Researcher: The target is the replicative DNA helicase from Spongiibacter.

Target sequence: MSAPLYDEIHCLTLNLLRAAEGNDRKGEAKAFQALKALCADNADTEADHPLQWEALGDFSNNVEQAITAYETGLACAERAGLDEYIASLNFALAEVFAEQQDLARALTHAQRASELSEQLDDGKFAEAVSELVAQLEQATTEQ

Starting antibody Fv: VH: QVQLVQSGAEVKKPGASVKVSCKAFGYIFRGSSIHWVRQAPGQGLEWVGWIIYYYIGTNYAQKFQGRVTMTRDTSISTAYMELSRLRSDDTAVYYCARLPQFPNHLDIWGQGTMVTVSS VL: DIQMTQSPSSVSASVGDRVTIACRASESIDNYLNWYQQRPGKAPQLLIYAASSLQSGVPSRFSGSGSGTDFTLTINSLQPEDFATYYCQQSYSSAFTFGGGTKLEIK

Here is the predicted structure of the unmutated complex.
């Protein structure tokens, strides 16, 4: 299921990466604000899609902002039945909560991504999720 | 807690290439980058470059441009640095270090990989 | 690239002394300045970030100050484990640069 704003999102992500590669802090900040505005301006419209929320979370400098973006994208993906994005956003949330030492929520999200990965026929993603689940289970046992 | 574990020491001849691995145990957040820093014997720290962990994006110090390639395999949580056309002055310990997405400092370092280039 | 100049390159001091290490950037880096400690044979360890913020687990005898182009690391009441090399590093640019290092030796 393609994003209605795919080209705009893709361009903004490339601008973010190019600004970082060129050591252009102002350009990086400008591209991020444009991505944030794109997400906000199209929220709850026909142009809304989990892709832009995932990108916003991925480039956020603030953990609370990243979680909010990923949760917003996840809700969007669930309403639209977009299993690939549901899996990807659960994986992203699992990673964030793991870094925040919230192992219970991290494991919950990782297990949800794992369940969906079995249906998506994406072996590389399934391997990444399986490794994260194993690491989280080990960390939980050691607590 | 995140740990970065690097591949073992390497001895190479001039003109060869070396590929050093850096495997993350624990979590590497999607917007994090892996930085490579080297230190020649008795010398200071020298930044080599970075790679963003989940997107294709790299930045190399100008002195290494054209000789260094950084890659990663997110399915096994591993980043790589390959340095080609090795010279004796590339002899150094090569460190990988994490730049987490939210704090902007190198908080977790690998143990270092000694690369010796001798004829 | 942003050049980072540390001074002095080495310092001899005794346990209990106060030592100050300077770091100067070739252009303003606001407070995007980090300090690392490296003991012989070990990887560097973060001491201070954002010019003056102590990393978790770092003793309070370490302090950092400065903004813009001029920065200082101060070590009060030196301990035997503080004899190491210290590096400043700017994170203002995504192409990081380190100072040349300051080796702190026992007198």

Modeller: All structures and outcomes here come from computed models of the complex, not from measurements.

Researcher: Numbering each chain sequentially, the first trial is VH F102→T, in CDR-H3. How does it do?

Modeller: It ranks worse than the start. A large aromatic ring gives way to a small polar side chain, but neither version is placed reliably on the target, so no contact can explain the drop.

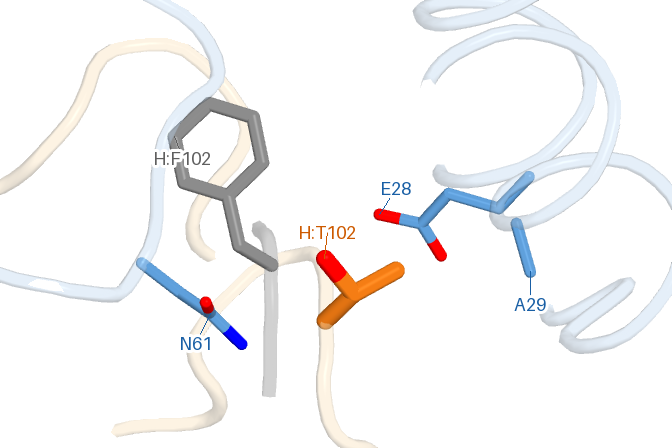
VH F102→T near target E28, A29 and N61, with the old binder overlaid on the new pose, the old side chain gray, the new one orange and target residues blue. Dashes in these pictures mark polar contacts in a single prediction; the text goes by what most predictions agree on, which may be fewer bonds.

Researcher: What about VH Y55→P, in CDR-H2?

Modeller: That also ranks worse than the start. Proline removes the phenol ring and restricts the loop's backbone, but with the binding position uncertain before and after, it is unclear whether either matters.

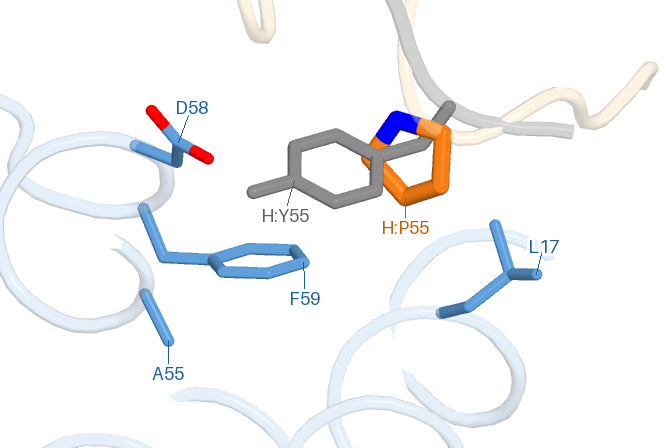
VH Y55→P with target L17, A55, D58 and F59.

Researcher: And VH R30→K, in CDR-H1?

Modeller: Worse again, so the starting design stays. Lysine keeps the positive charge while replacing arginine's broad guanidinium group with a single amine. There are still no dependable contacts to compare.

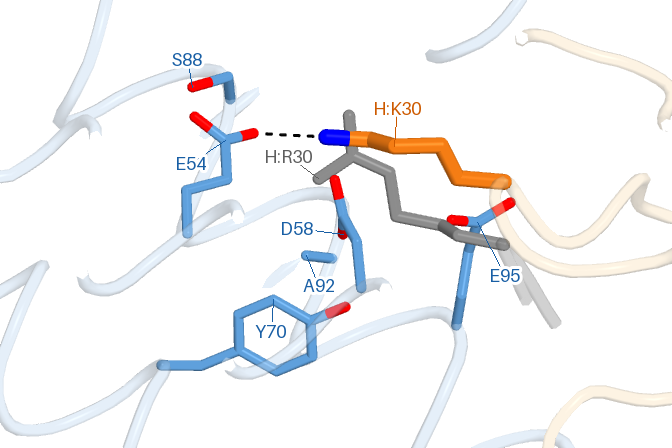
VH R30→K with target E54, D58, Y70, S88, A92 and E95.

Researcher: The next trial pairs VH F102→Q with VL Y32→I, in CDR-L1.

Modeller: The pair ranks worse than the start. Two aromatic rings go at once, one for an amide and one for a branched hydrocarbon. The complex remains uncertain, and neither change can be blamed individually.

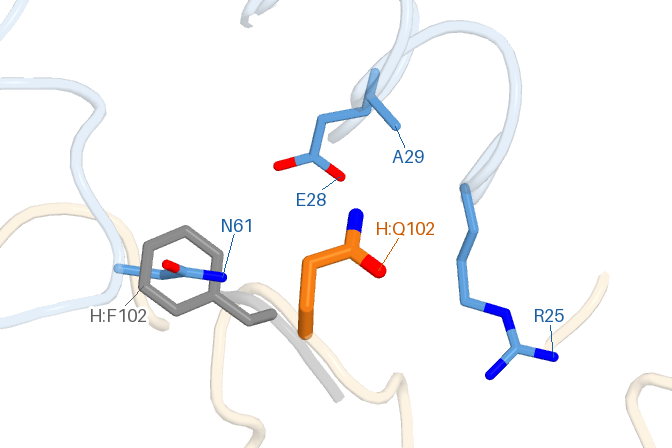
VH F102→Q near target R25, E28, A29 and N61, with the old binder overlaid on the new pose.

Researcher: What does VH G57→M do in CDR-H2?

Modeller: It ranks worse than the start. Methionine adds a long, flexible side chain where there was none, and the antibody still has no well-defined place on the target.

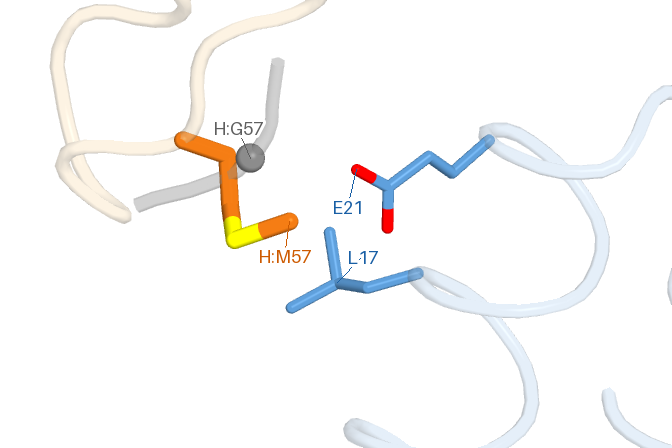
VH G57→M with target L17 and E21.

Researcher: And VH G57→A, at the same position?

Modeller: This ranks far better and becomes the best design so far. The complex is now predicted with confidence, with VH A57 resting against target E21. Alanine restricts the backbone more than glycine and adds only a methyl group. Since methionine does not help, the likely benefit is a steadier loop or a small contact gained with very little bulk.

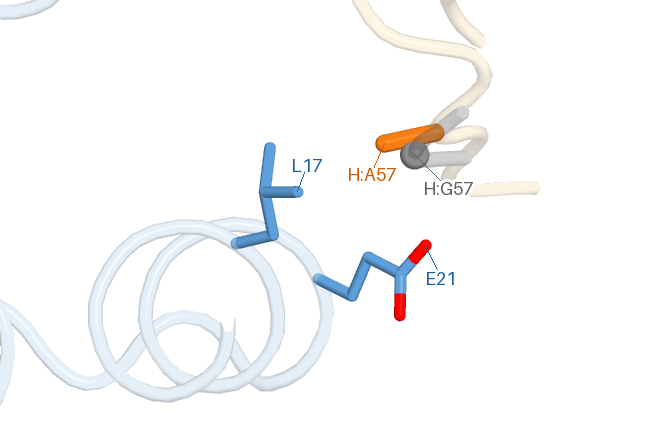
VH G57→A with target L17 and E21.

Researcher: With that alanine carried forward, how does VH R30→Y fare?

Modeller: It ranks far worse. In the best design so far, VH R30 forms salt bridges with target E54 and D58 and lies against target A92. With tyrosine, the model no longer settles on a reliable arrangement. A neutral ring cannot balance two carboxylates, which suggests that this acidic patch needs a positive partner.

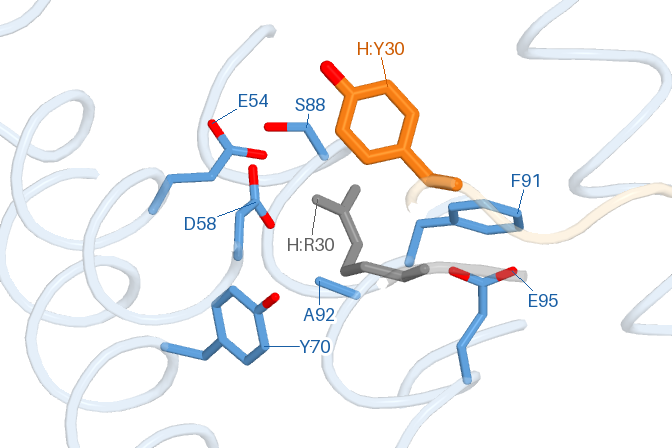
VH R30→Y with target E54, D58, Y70, S88, F91, A92 and E95.

Researcher: What happens with VH A57→L?

Modeller: The design ranks far worse, so alanine stays. Its contact with target E21 gives way to an uncertain complex. Leucine and methionine both fare poorly here, while alanine beats glycine, so there seems to be room for a methyl group and little more.

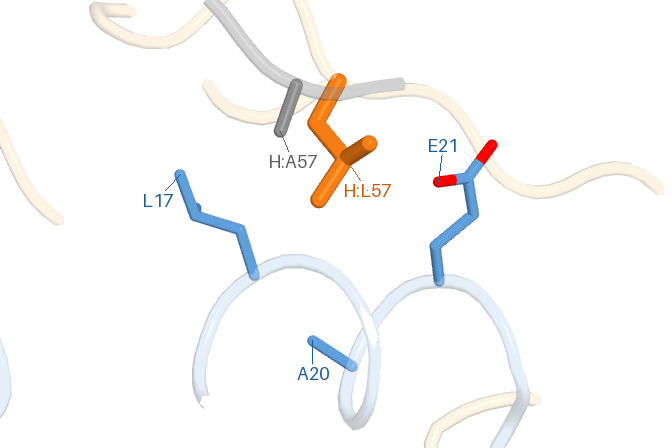
VH A57→L with target L17, A20 and E21.

Researcher: How about VL S94→Y, in CDR-L3?

Modeller: It ranks better and is kept. Serine hydrogen-bonds to target N23 and to the backbone of target A20. Tyrosine gives up those side-chain bonds but keeps the backbone bond to target N23. It lies against target A20, N23, R25 and E28, hydrogen-bonding to the last two.

Elsewhere, VH N59 gains a bond to the backbone of target A20, while VH Q101 loses its packing against target S60. The advantage probably comes from a ring that covers more surface and carries its hydroxyl out to charged residues.

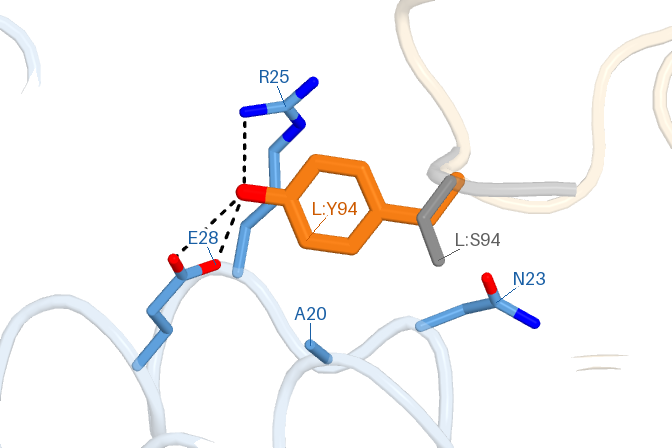
VL S94→Y with target A20, N23, R25 and E28.

Researcher: Next come VH N59→T in CDR-H2 and VL S93→Y in CDR-L3, together.

Modeller: They rank far worse, and both are dropped. Beforehand, VH N59 hydrogen-bonds to target N23 and the backbone of target A20 and E21, whereas VL S93 only grazes target N23. Afterwards, the antibody's placement is unreliable. Losing the asparagine's bonds is a plausible cause, but the added tyrosine could also be responsible.

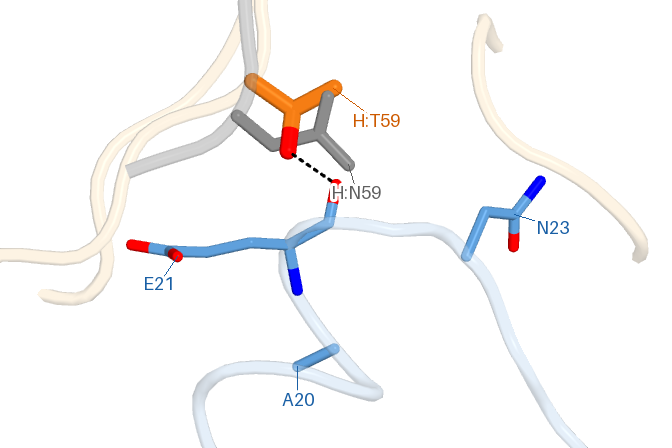
VH N59→T with target A20, E21 and N23.

Researcher: What about VH F29→T, in CDR-H1?

Modeller: That ranks better and becomes the best design so far. Phenylalanine contacts target Y70, E95 and V96, and threonine keeps only the last two. However, salt bridges appear from VH K23 to target E131 and from VH D73 to target K124, and VH R30 gains a hydrogen bond to the backbone of target S88. The smaller residue may let the surrounding surface sit more comfortably against these helices.

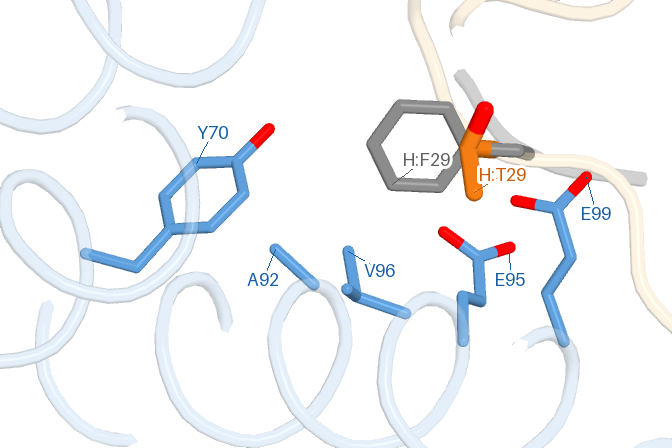
VH F29→T with target Y70, A92, E95, V96 and E99.

Researcher: And VH N59→I, as a single change?

Modeller: It ranks far worse. Isoleucine touches target A20 and E21, but its side chain cannot make asparagine's hydrogen bonds to their backbone or to target N23. VH K23, G26 and W50 also lose interactions with target E131, Q135 and E21, respectively, although VH F102 gains contact with target V96. This spot appears to need a polar partner, so asparagine stays.

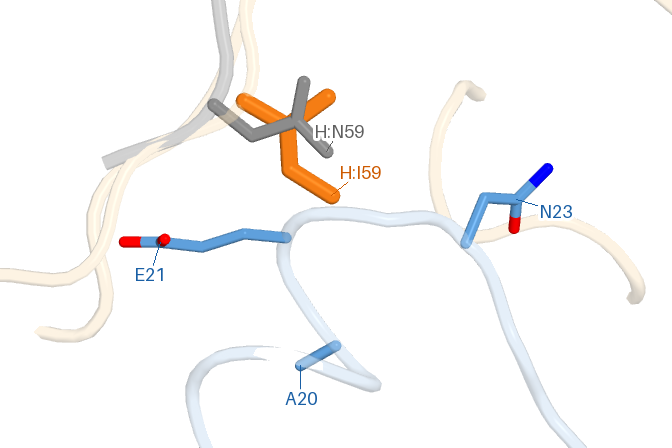
VH N59→I with target A20, E21 and N23.

Researcher: How does VL A95→P do in CDR-L3?

Modeller: Proline ranks worse. The alanine's backbone hydrogen-bonds to target N23, while proline, which has no backbone NH, only brushes it. Neighbouring VL Y94 also loses its packing against target A20 and R25 and its bond to the latter. Those losses probably outweigh a new contact between VH F102 and target V96.

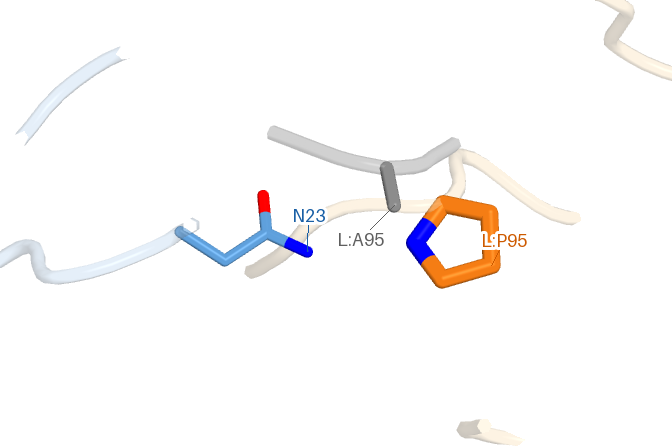
VL A95→P with target N23.

Researcher: What does VH I28→M do in CDR-H1?

Modeller: It ranks better and is carried forward. Both the branched isoleucine and the more flexible methionine make only marginal contact with target E95, so the contacts do not explain the gain.

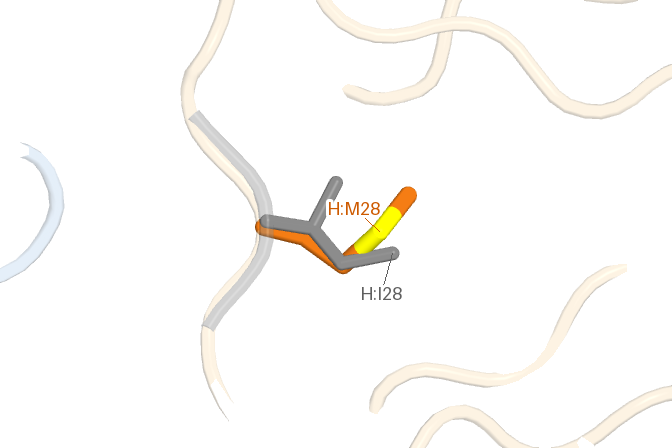
VH I28→M, with no target residue near enough to draw.

Researcher: Then there is VH I52→L in CDR-H2, combined with VL Y92→D in CDR-L3.

Modeller: The combination ranks about the same and is not adopted. Either residue at VH 52 just skims target L17. VL 92 keeps its hydrogen bond to target R25, which uses the binder's backbone and so may tolerate a different side chain. VH W50 and A57 lose packing against target E21 and L17, respectively, and VH N59 loses its bond to target N23, with no clear net cost.

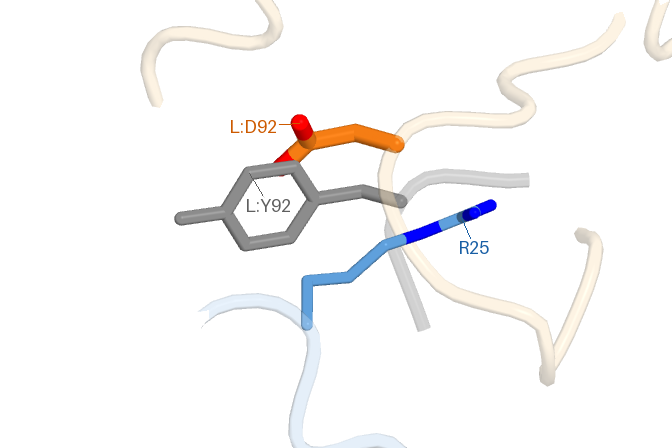
VL Y92→D with target R25.

Researcher: How about VH Y53→H in CDR-H2 with VH P103→G in CDR-H3?

Modeller: Together they rank better, giving a new best design so far. Neither position touches the target consistently, before or after. A smaller ring or a freer backbone might help the loops settle, but the contacts offer no explanation, and the credit cannot be divided.

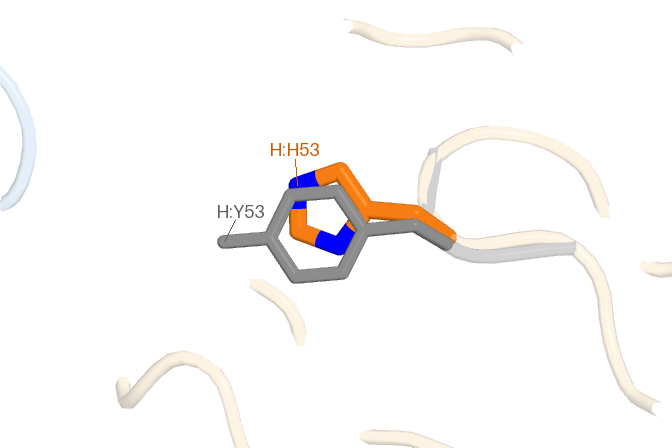
VH Y53→H, with no target residue near enough to draw.

Researcher: And VH T29→R?

Modeller: Arginine ranks far worse, so threonine stays. Threonine sits against target E95, V96 and E99. Arginine forms salt bridges with target D58 and E95, hydrogen-bonds to target Y70 and contacts target Y70, E95 and V96. Meanwhile, VH R98 loses its salt bridge to target E99.

Threonine outranks both phenylalanine and arginine, suggesting that bulk here disturbs the wider fit even when the local contacts look attractive.

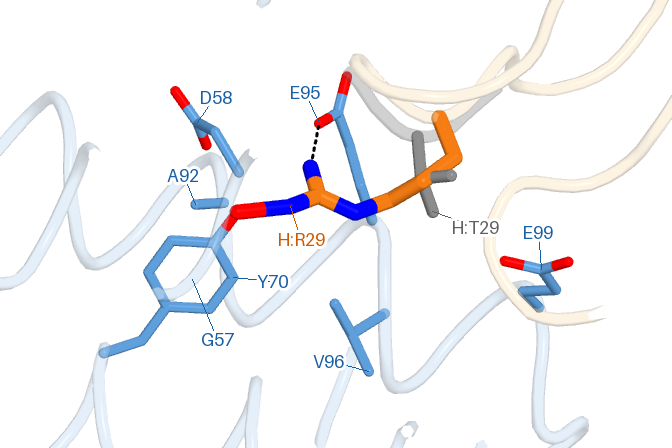
VH T29→R with target G57, D58, Y70, A92, E95, V96 and E99.

Researcher: Which design is best overall?

Modeller: The one carrying VH I28→M, F29→T, Y53→H, G57→A and P103→G, plus VL S94→Y. It ranks far better than the start, and its interface is predicted with confidence.

Its sequence is: VH: QVQLVQSGAEVKKPGASVKVSCKAFGYMTRGSSIHWVRQAPGQGLEWVGWIIHYYIATNYAQKFQGRVTMTRDTSISTAYMELSRLRSDDTAVYYCARLPQFGNHLDIWGQGTMVTVSS VL: DIQMTQSPSSVSASVGDRVTIACRASESIDNYLNWYQQRPGKAPQLLIYAASSLQSGVPSRFSGSGSGTDFTLTINSLQPEDFATYYCQQSYSYAFTFGGGTKLEIK

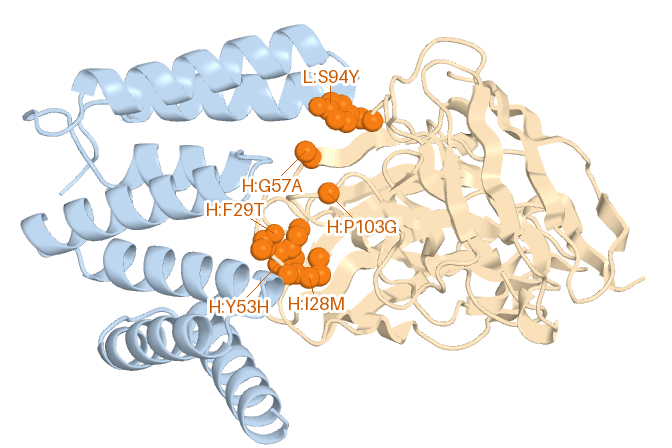
The whole final complex, with the target pale blue, the binder pale orange and side chains that differ from the start as orange spheres.

Researcher: What does this target want from a binder?

Modeller: The predictions favor positive charge facing its acidic helices: VH R30 against target E54 and D58, and VH R98 against target E99. Around target A20 to E28, they favor hydrogen bonding, supplied by the amide of VH N59, the tyrosine at VL 94 and the backbones of VH T58 and VL S91, Y92 and A95. Small side chains do best at two positions, with alanine at VH 57 beside target L17 and E21, and threonine at VH 29 beside target E95, V96 and E99.

Aromatic residues provide much of the modelled packing. VH Y27 meets target A98, L132 and L136, VH W50 meets target A20 and E21, and VH Y55 meets target L17, D58 and F59. VH F102 covers target N61 to V63, A66 and V96, while VH Q101 bonds to the backbone of target G57, D58 and S60. These roles rest mainly on the final model, since none of these positions is varied once the complex is well defined.

The predictions argue against bulky residues at VH 29 or 57, a neutral ring at VH 30, a hydrophobic side chain at VH 59 and proline at VL 95. They favor side chains that suit the local space and polarity while preserving the main salt bridges and backbone bonds around them.